The starting design is a nanobody that lies, in the model, along a helix of the bacterial UPF0102 protein C8D86_10813, with its CDR2 loop reaching a nearby strand.

Target: MNVLDRHKLGKKAELLACQFLQAKGLRLLQQNYHCYYGEIDLIMQDQDDIVFVEVRCRRRTDYGNAFESISKTKIARLIKTANHFLQMKKWLDKVNSRFDVIAIHPVAGKMQIEWIEHAFSEEINRYL

Starting nanobody: EVQLVESGGGLVQAGGSLRLSCVASGITISDSFLAWYRQPPGNERDWVATIIEGMTIIADSVKGRFTVSRDNAKNTLYLQMNSLEPEDTATYYCWDADTDIWGQGTLVTVSS

Here is the predicted structure of the unmutated complex.
Amino acid sequence: MNVLDRHKLGKKAELLACQFLQAKGLRLLQQNYHCYYGEIDLIMQDQDDIVFVEVRCRRRTDYGNAFESISKTKIARLIKTANHFLQMKKWLDKVNSRFDVIAIHPVAGKMQIEWIEHAFSEEINRYL
Amino acid sequence: EVQLVESGGGLVQAGGSLRLSCVASGITISDSFLAWYRQPPGNERDWVATIIEGMTIIADSVKGRFTVSRDNAKNTLYLQMNSLEPEDTATYYCWDADTDIWGQGTLVTVSS
Repeated sequence: MNVLDRHKLGKKAELLACQFLQAKGLRLLQQNYHCYYGEIDLIMQDQDDIVFVEVRCRRRTDYGNAFESISKTKIARLIKTANHFLQMKKWLDKVNSRFDVIAIHPVAGKMQIEWIEHAFSEEINRYL
Repeated sequence: EVQLVESGGGLVQAGGSLRLSCVASGITISDSFLAWYRQPPGNERDWVATIIEGMTIIADSVKGRFTVSRDNAKNTLYLQMNSLEPEDTATYYCWDADTDIWGQGTLVTVSS
């Protein structure tokens, strides 16, 4: 397997996650939002909620664990980036928002998707 | 060389059905990330359905009416469209995500 194959898998994972959430009725607001603090893979709308989505694509492991912890540093960057987005839209403190995770596991000719709603929050990060 | 050729479009009355085909060459359908998109007249392309390995995903707007499938022996992707509405009028395209290759499209017109 070469580096290009890993890159294609990452692009596939983000597109697949977006389509999965759209099939669940969420609406895409923006992809790959970037600022000084970091990047958010997908920004979606679920009715009145703004949903910040982290897409994780992992090779299947023999351990059977599809979930890996997101580091405290990564969570802090995601929260800062999300707040930057809300500030630029003039939505800070005016809309409900949450952080979701889409975990995608390509396994022997089959994709498996796990949607973890409310995966972390600013309040959770305070205790870390 | 990758090519995708759509067929099966045409004129149909509201409530009717059509099955679109996308014949692929240069790729193997069973290993591919393939999708159907549509472009209504004067509008942007909208995602309709995806098939990847053992999974299918259907856009919310056509869920329950459209299904996607494939025939690996014929290297062909299908879109079955039932209970068609005038809003389904569009040029329908198949697309391969790995190569970013589009077919030429097939026009579906749904009359009231």

Numbering is sequential along each chain, not by an antibody scheme. On the helix, the binder's Phe33 (CDR1) covers target Lys12, Leu15 and Leu16, while Thr50 (CDR2) hydrogen-bonds to target Gln19. From CDR3, Trp95 meets target Leu15 and Asp98 forms a salt bridge with Lys12. The binder's Ile52 and Met55 span target Leu16 and the strand's Met111, and framework residues hold the helix's far end.

All structures and outcomes here reflect how a predictive model sees the interface, and none was measured in a laboratory. Each mutant is compared with the parent sequence, the best design up to that point.

## Mutant 1

T50I, E53D and I57R together give a much poorer predicted binder. No reliable pose emerges, so only the old contacts offer clues. Isoleucine cannot make Thr50's hydrogen bond to target Gln19, aspartate shortens Glu53's reach to the target Lys110 backbone, and arginine brings charge where Ile57 met target Phe20.

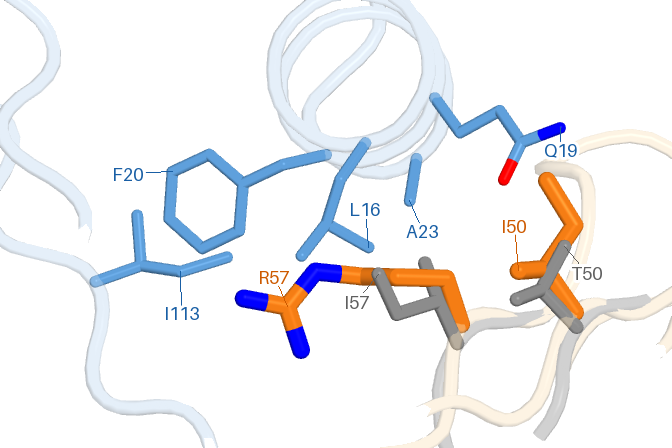
I57R and T50I overlaid on the parent's pose near target Gln19 and Phe20, with old side chains gray, new ones orange and target residues blue. These views use one predicted model apiece and draw its polar contacts as dashes; a bond that most other predictions lack is treated as absent in the text.

## Mutant 2

With T50N alone, predicted affinity is far lower, and the complex cannot be placed confidently. Asparagine can also form hydrogen bonds, so polarity is evidently not enough. Threonine's compact shape and hydroxyl position probably suit target Gln19.

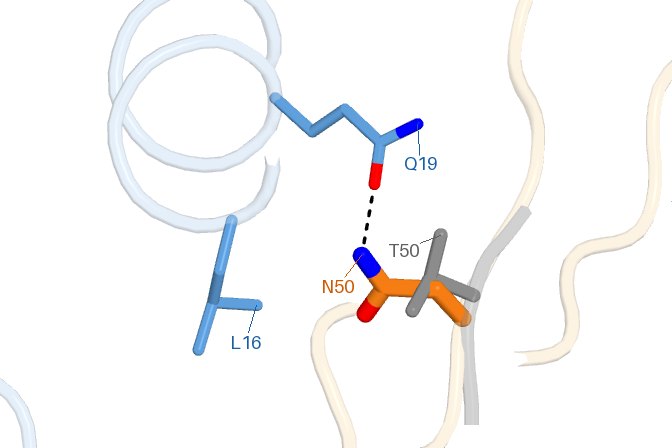
T50N beside target Leu16 and Gln19.

## Mutant 3

After T50K, W95L and D98R, the modelled interface deteriorates sharply, leaving no dependable pose. Thr50 is again replaced, less surface is available to cover target Leu15, and a positive charge supplants the acidic partner of target Lys12. Any of these could contribute.

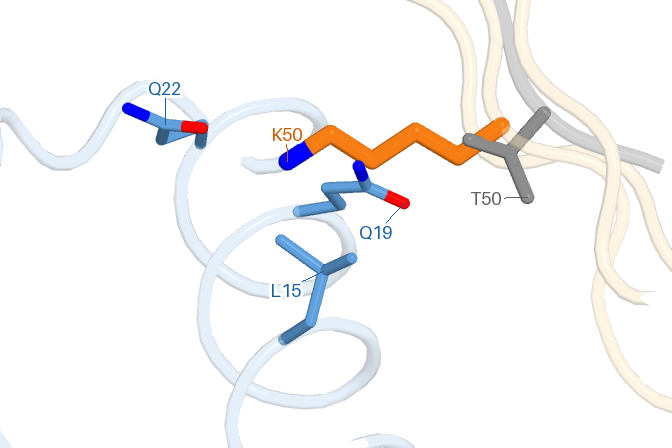
T50K overlaid on the parent's pose, with target Leu15, Gln19 and Gln22.

## Mutant 4

I57L is a better predicted binder and becomes the parent sequence. Ile57 packed against target Phe20, whereas Leu57 meets Gln19 as well. The two residues are isomers, so branching farther from the backbone appears to fit this stretch of helix better.

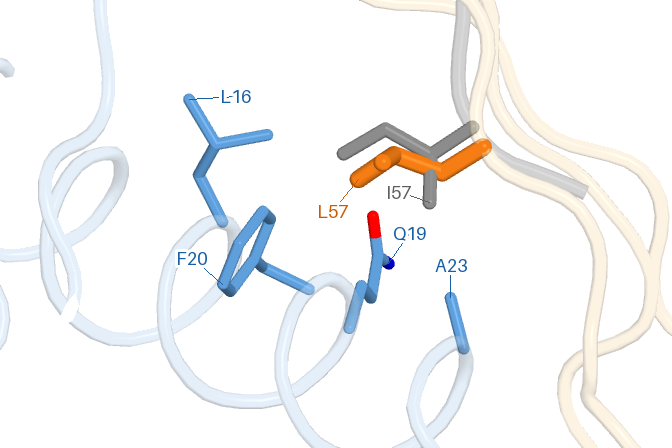
I57L among target Leu16, Gln19, Phe20 and Ala23.

## Mutant 5

The combination of E53F, I58W and D98L is far inferior by the score, and its placement is uncertain. Nonpolar side chains can keep neither Glu53's bond to the target Lys110 backbone nor Asp98's salt bridge. Tryptophan also adds bulk where Ile58 only grazed target Ala23.

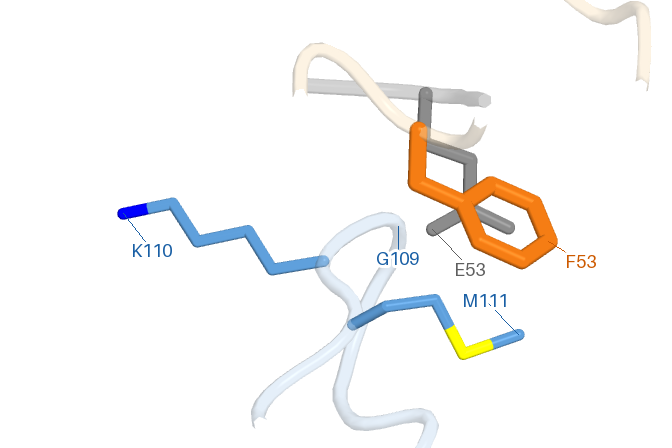
E53F overlaid on the parent's pose, with target Gly109, Lys110 and Met111.

## Mutant 6

M55W, L57I and I58L yield what is expected to be a much weaker binder, with no trustworthy pose. Flexible Met55 fitted among target Leu16, Met111 and Ile113, where a rigid indole may be too large. The mutant also gives up the favorable Leu57.

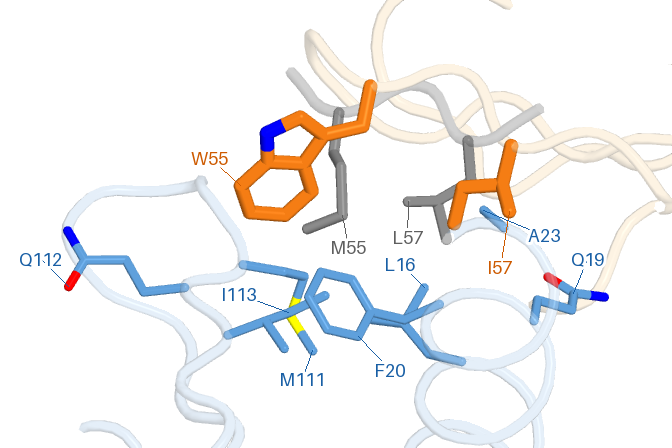
M55W and L57I near target Leu16, Phe20, Met111 and Ile113.

## Mutant 7

T50N, now alongside Leu57, again makes predicted affinity far lower. The pose remains unresolved, so better packing nearby does not seem to compensate for disturbing Thr50's bond to target Gln19.

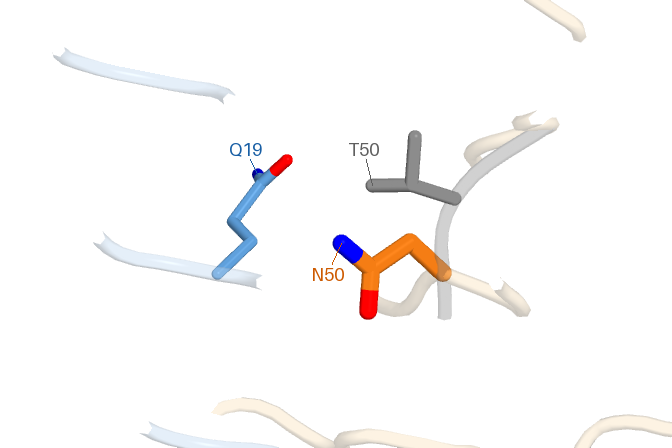
T50N beside target Gln19.

## Mutant 8

With M55W, L57I and I58Y, the modelled interface deteriorates severely and no convincing arrangement is found. Only position 58 differs from mutant 6. This casts suspicion on the shared mutations, especially tryptophan facing the target strand, without isolating either.

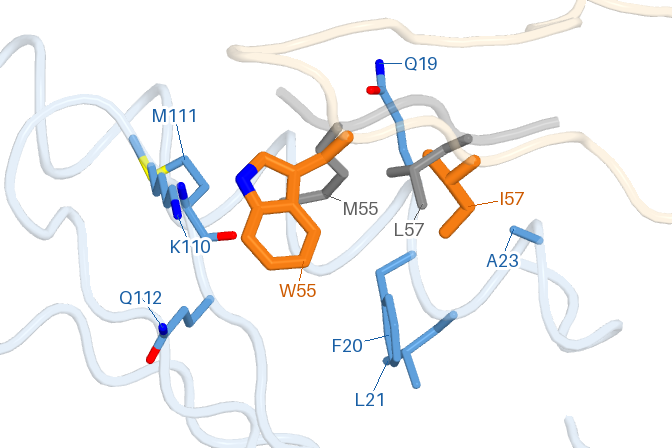
M55W and L57I overlaid on the parent's pose, with target Gln19, Phe20 and Met111.

## Mutant 9

I29V, F33Y and M55I make a better predicted binder, and all three are carried forward. Tyr33 keeps the old ring's packing and adds hydrogen bonds to target Gln19 and the Leu16 backbone. Ile55 holds target Met111 and Ile113 but loses Leu16, and position 29 has no consistent contact before or after. The new hydroxyl is the likeliest explanation, though it is not tested alone.

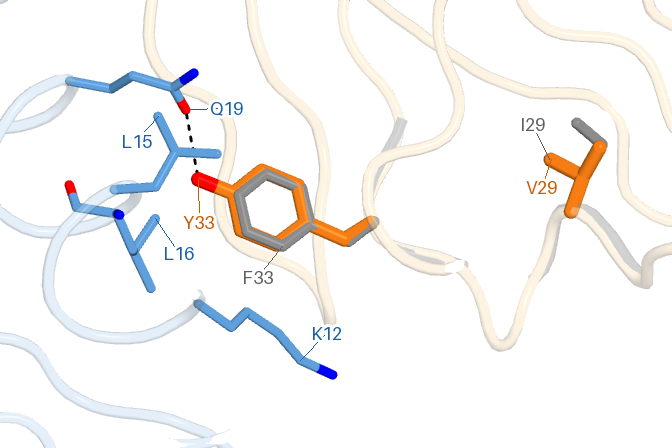
F33Y and I29V, with target Lys12, Leu15, Leu16 and Gln19.

## Mutant 10

E53R, L57A and D98E leave the design far inferior by the score, without a credible pose. Alanine is too short to replace Leu57 against target Gln19, Phe20 and Ala23, and arginine reverses the charge beside target Met111. Glutamate keeps Asp98's charge but may alter the salt bridge's geometry.

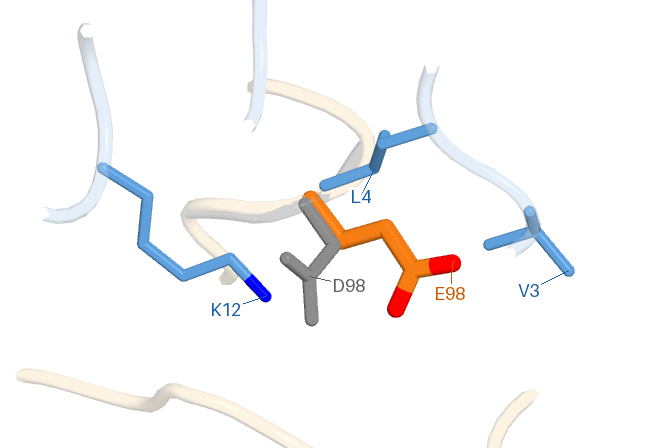
D98E overlaid on the parent's pose, with target Val3, Leu4 and Lys12.

## Mutant 11

With I52Y, G54N and A97F, predicted affinity is higher, and this becomes the parent sequence. Tyr52 exchanges target Leu16 for Lys12 while keeping Met111. Where glycine made no lasting contact, Asn54 lies against target Lys110 and Met111 and hydrogen-bonds to the latter's backbone. Ala97 only brushed target Leu15, but Phe97 covers Lys11, Lys12 and Leu15. Lysine's long hydrocarbon stem is a good surface for aromatic rings, and all three mutations may help.

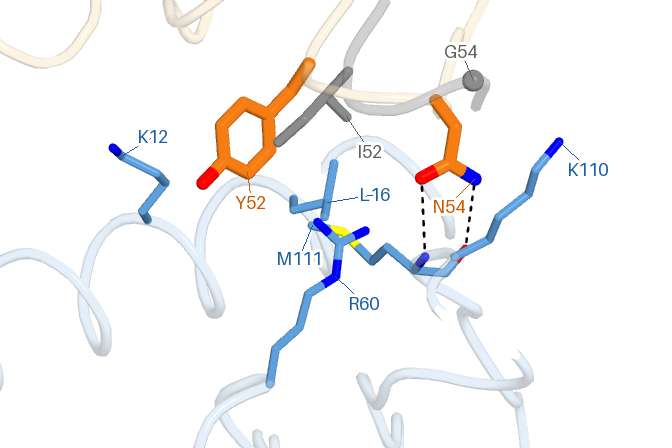
I52Y and G54N near target Lys12, Leu16, Lys110 and Met111.

## Mutant 12

S30E leaves predicted affinity about the same and is not retained. Neither serine nor glutamate at this CDR1 position steadily touches the target, so the added charge apparently finds no partner.

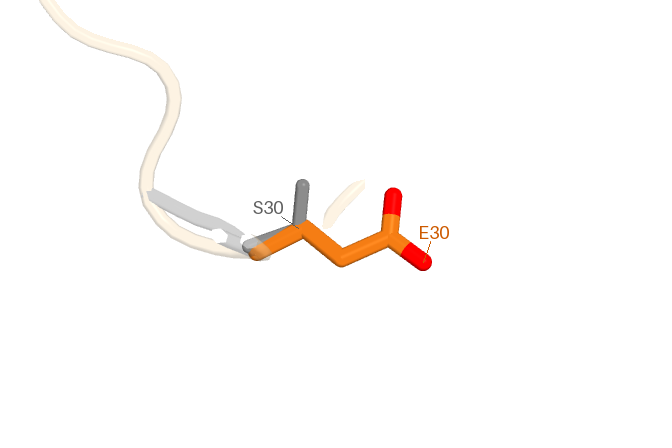
S30E, with no target residue close enough to be drawn.

## Mutant 13

L57M, F97A and D98A produce a far poorer predicted binder, although a pose persists. Met57 keeps target Gln19 and Phe20 and adds Leu16. However, Ala97 merely skims target Leu15, Ala98 loses the salt bridge, and the binder's Tyr33 shifts its packing from Lys12 to Gln19. Releasing target Lys11 and Lys12 probably outweighs the added contact.

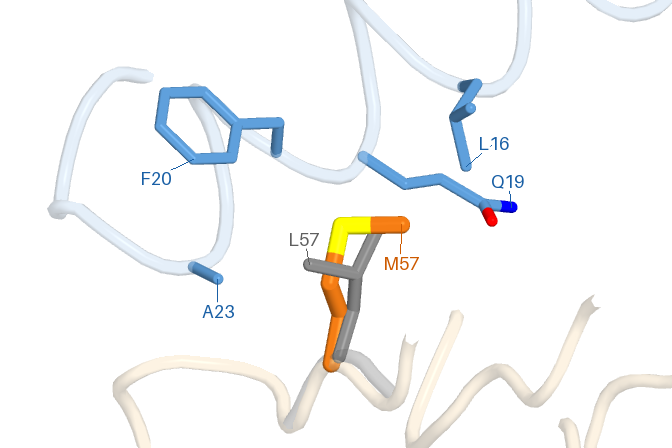
L57M among target Leu16, Gln19, Phe20 and Ala23.

## Mutant 14

The mutant carrying T50L, E53Y and F97Y is expected to be a weaker binder. Tyr97 preserves the ring's packing and adds hydrogen bonds to the backbone of target Lys8 and Lys12. Tyr53 still meets target Met111, and Leu57 gains Ala23. Yet Leu50 makes only glancing contact with target Leu16 and Gln19, suggesting that Thr50's lost hydrogen bond matters more than these gains.

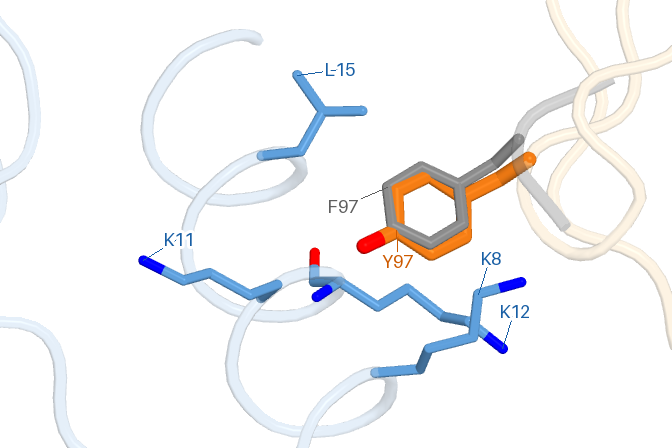
F97Y beside target Lys8, Lys11, Lys12 and Leu15.

## Mutant 15

Under T50L, L57Y and I58L, the modelled interface deteriorates greatly, with no secure placement. Leu50 still allowed a pose in mutant 14, so the further damage may come from crowding tyrosine against target Gln19 and Phe20, or from the change at 58.

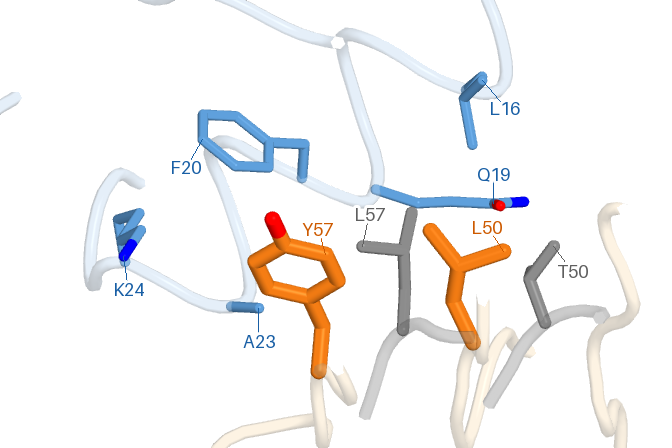
L57Y and T50L near target Leu16, Gln19, Phe20 and Ala23.

## Mutant 16

Y33H, Y52R and I58V give far lower predicted affinity and an indeterminate pose. Histidine is probably too short to reproduce Tyr33's hydrogen bonds. Arginine at 52 puts a positive charge where a ring lay against target Lys12.

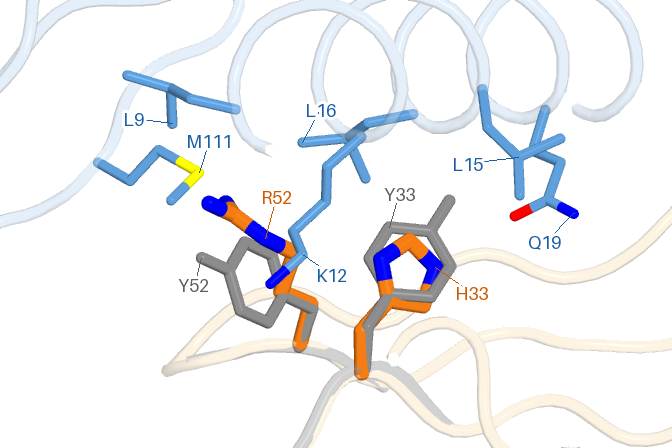
Y33H and Y52R overlaid on the parent's pose, with target Lys12, Leu16, Gln19 and Met111.

## Mutant 17

Y33N, again with Y52R and I58V, is a much poorer predicted binder whose position cannot be trusted. Asparagine offers polar groups but no ring to cover target Leu15 and Leu16. The shared mutations could equally be responsible.

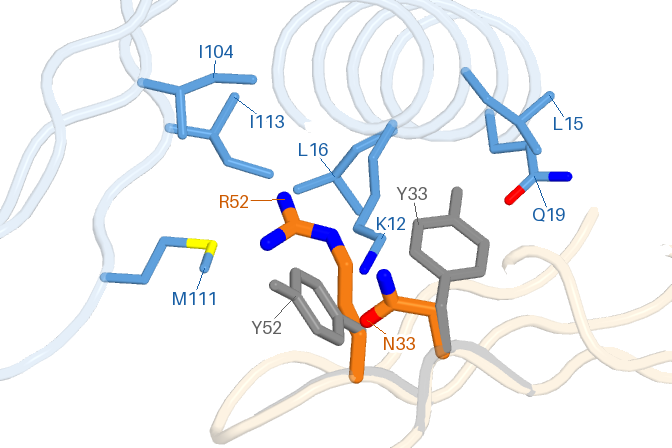
Y33N and Y52R overlaid on the parent's pose, with target Lys12, Leu15, Leu16 and Met111.

## Mutant 18

Y33E, Y52R and F97L together are far inferior by the score, and no firm pose results. All three rings that lay against target Lys12 are gone, and glutamate brings charge to a leucine-rich patch. Arg52 accompanies each replacement of Tyr33, so their effects cannot be separated.

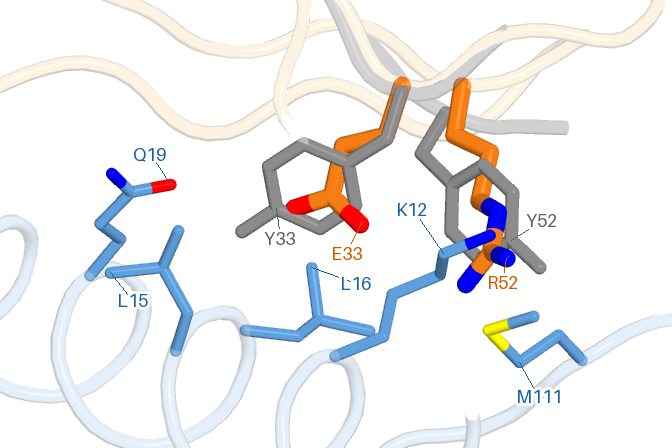
Y33E and Y52R overlaid on the parent's pose, with target Lys12, Leu15, Leu16 and Gln19.

## What the target wants

The best design overall is mutant 11, a far better predicted binder than the start, with a confidently modelled interface. It carries I29V, F33Y, I52Y, G54N, M55I, I57L and A97F.

Final nanobody: EVQLVESGGGLVQAGGSLRLSCVASGITVSDSYLAWYRQPPGNERDWVATIYENITLIADSVKGRFTVSRDNAKNTLYLQMNSLEPEDTATYYCWDFDTDIWGQGTLVTVSS

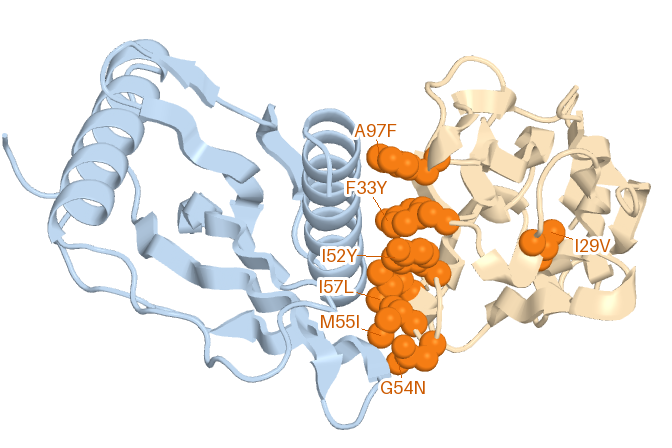
The final complex, with the target pale blue, the binder pale orange and side chains that differ from the start as orange spheres.

The predictions favor aromatic binder residues at 33, 52, 95 and 97, which between them cover target Lys11, Lys12, Leu15 and Leu16, with Asp98 pairing with Lys12. Target Gln19 is a polar anchor, hydrogen-bonded by the binder's Tyr33, Tyr37 and Thr50. Medium-sized aliphatic residues suit the hydrophobic surfaces: Leu57 against target Phe20, and Ile55 against Met111 and Ile113. The binder's Asn54 engages the strand's backbone, while framework Trp47, Asp60 and Lys63 hold the helix end around target Ala23.

The predictions most clearly disfavor replacing Thr50. On the less certain evidence of combined mutations, they also argue against changing Asp98, removing the aromatic rings, placing arginine at 52, or forcing large rings into 55 and 57.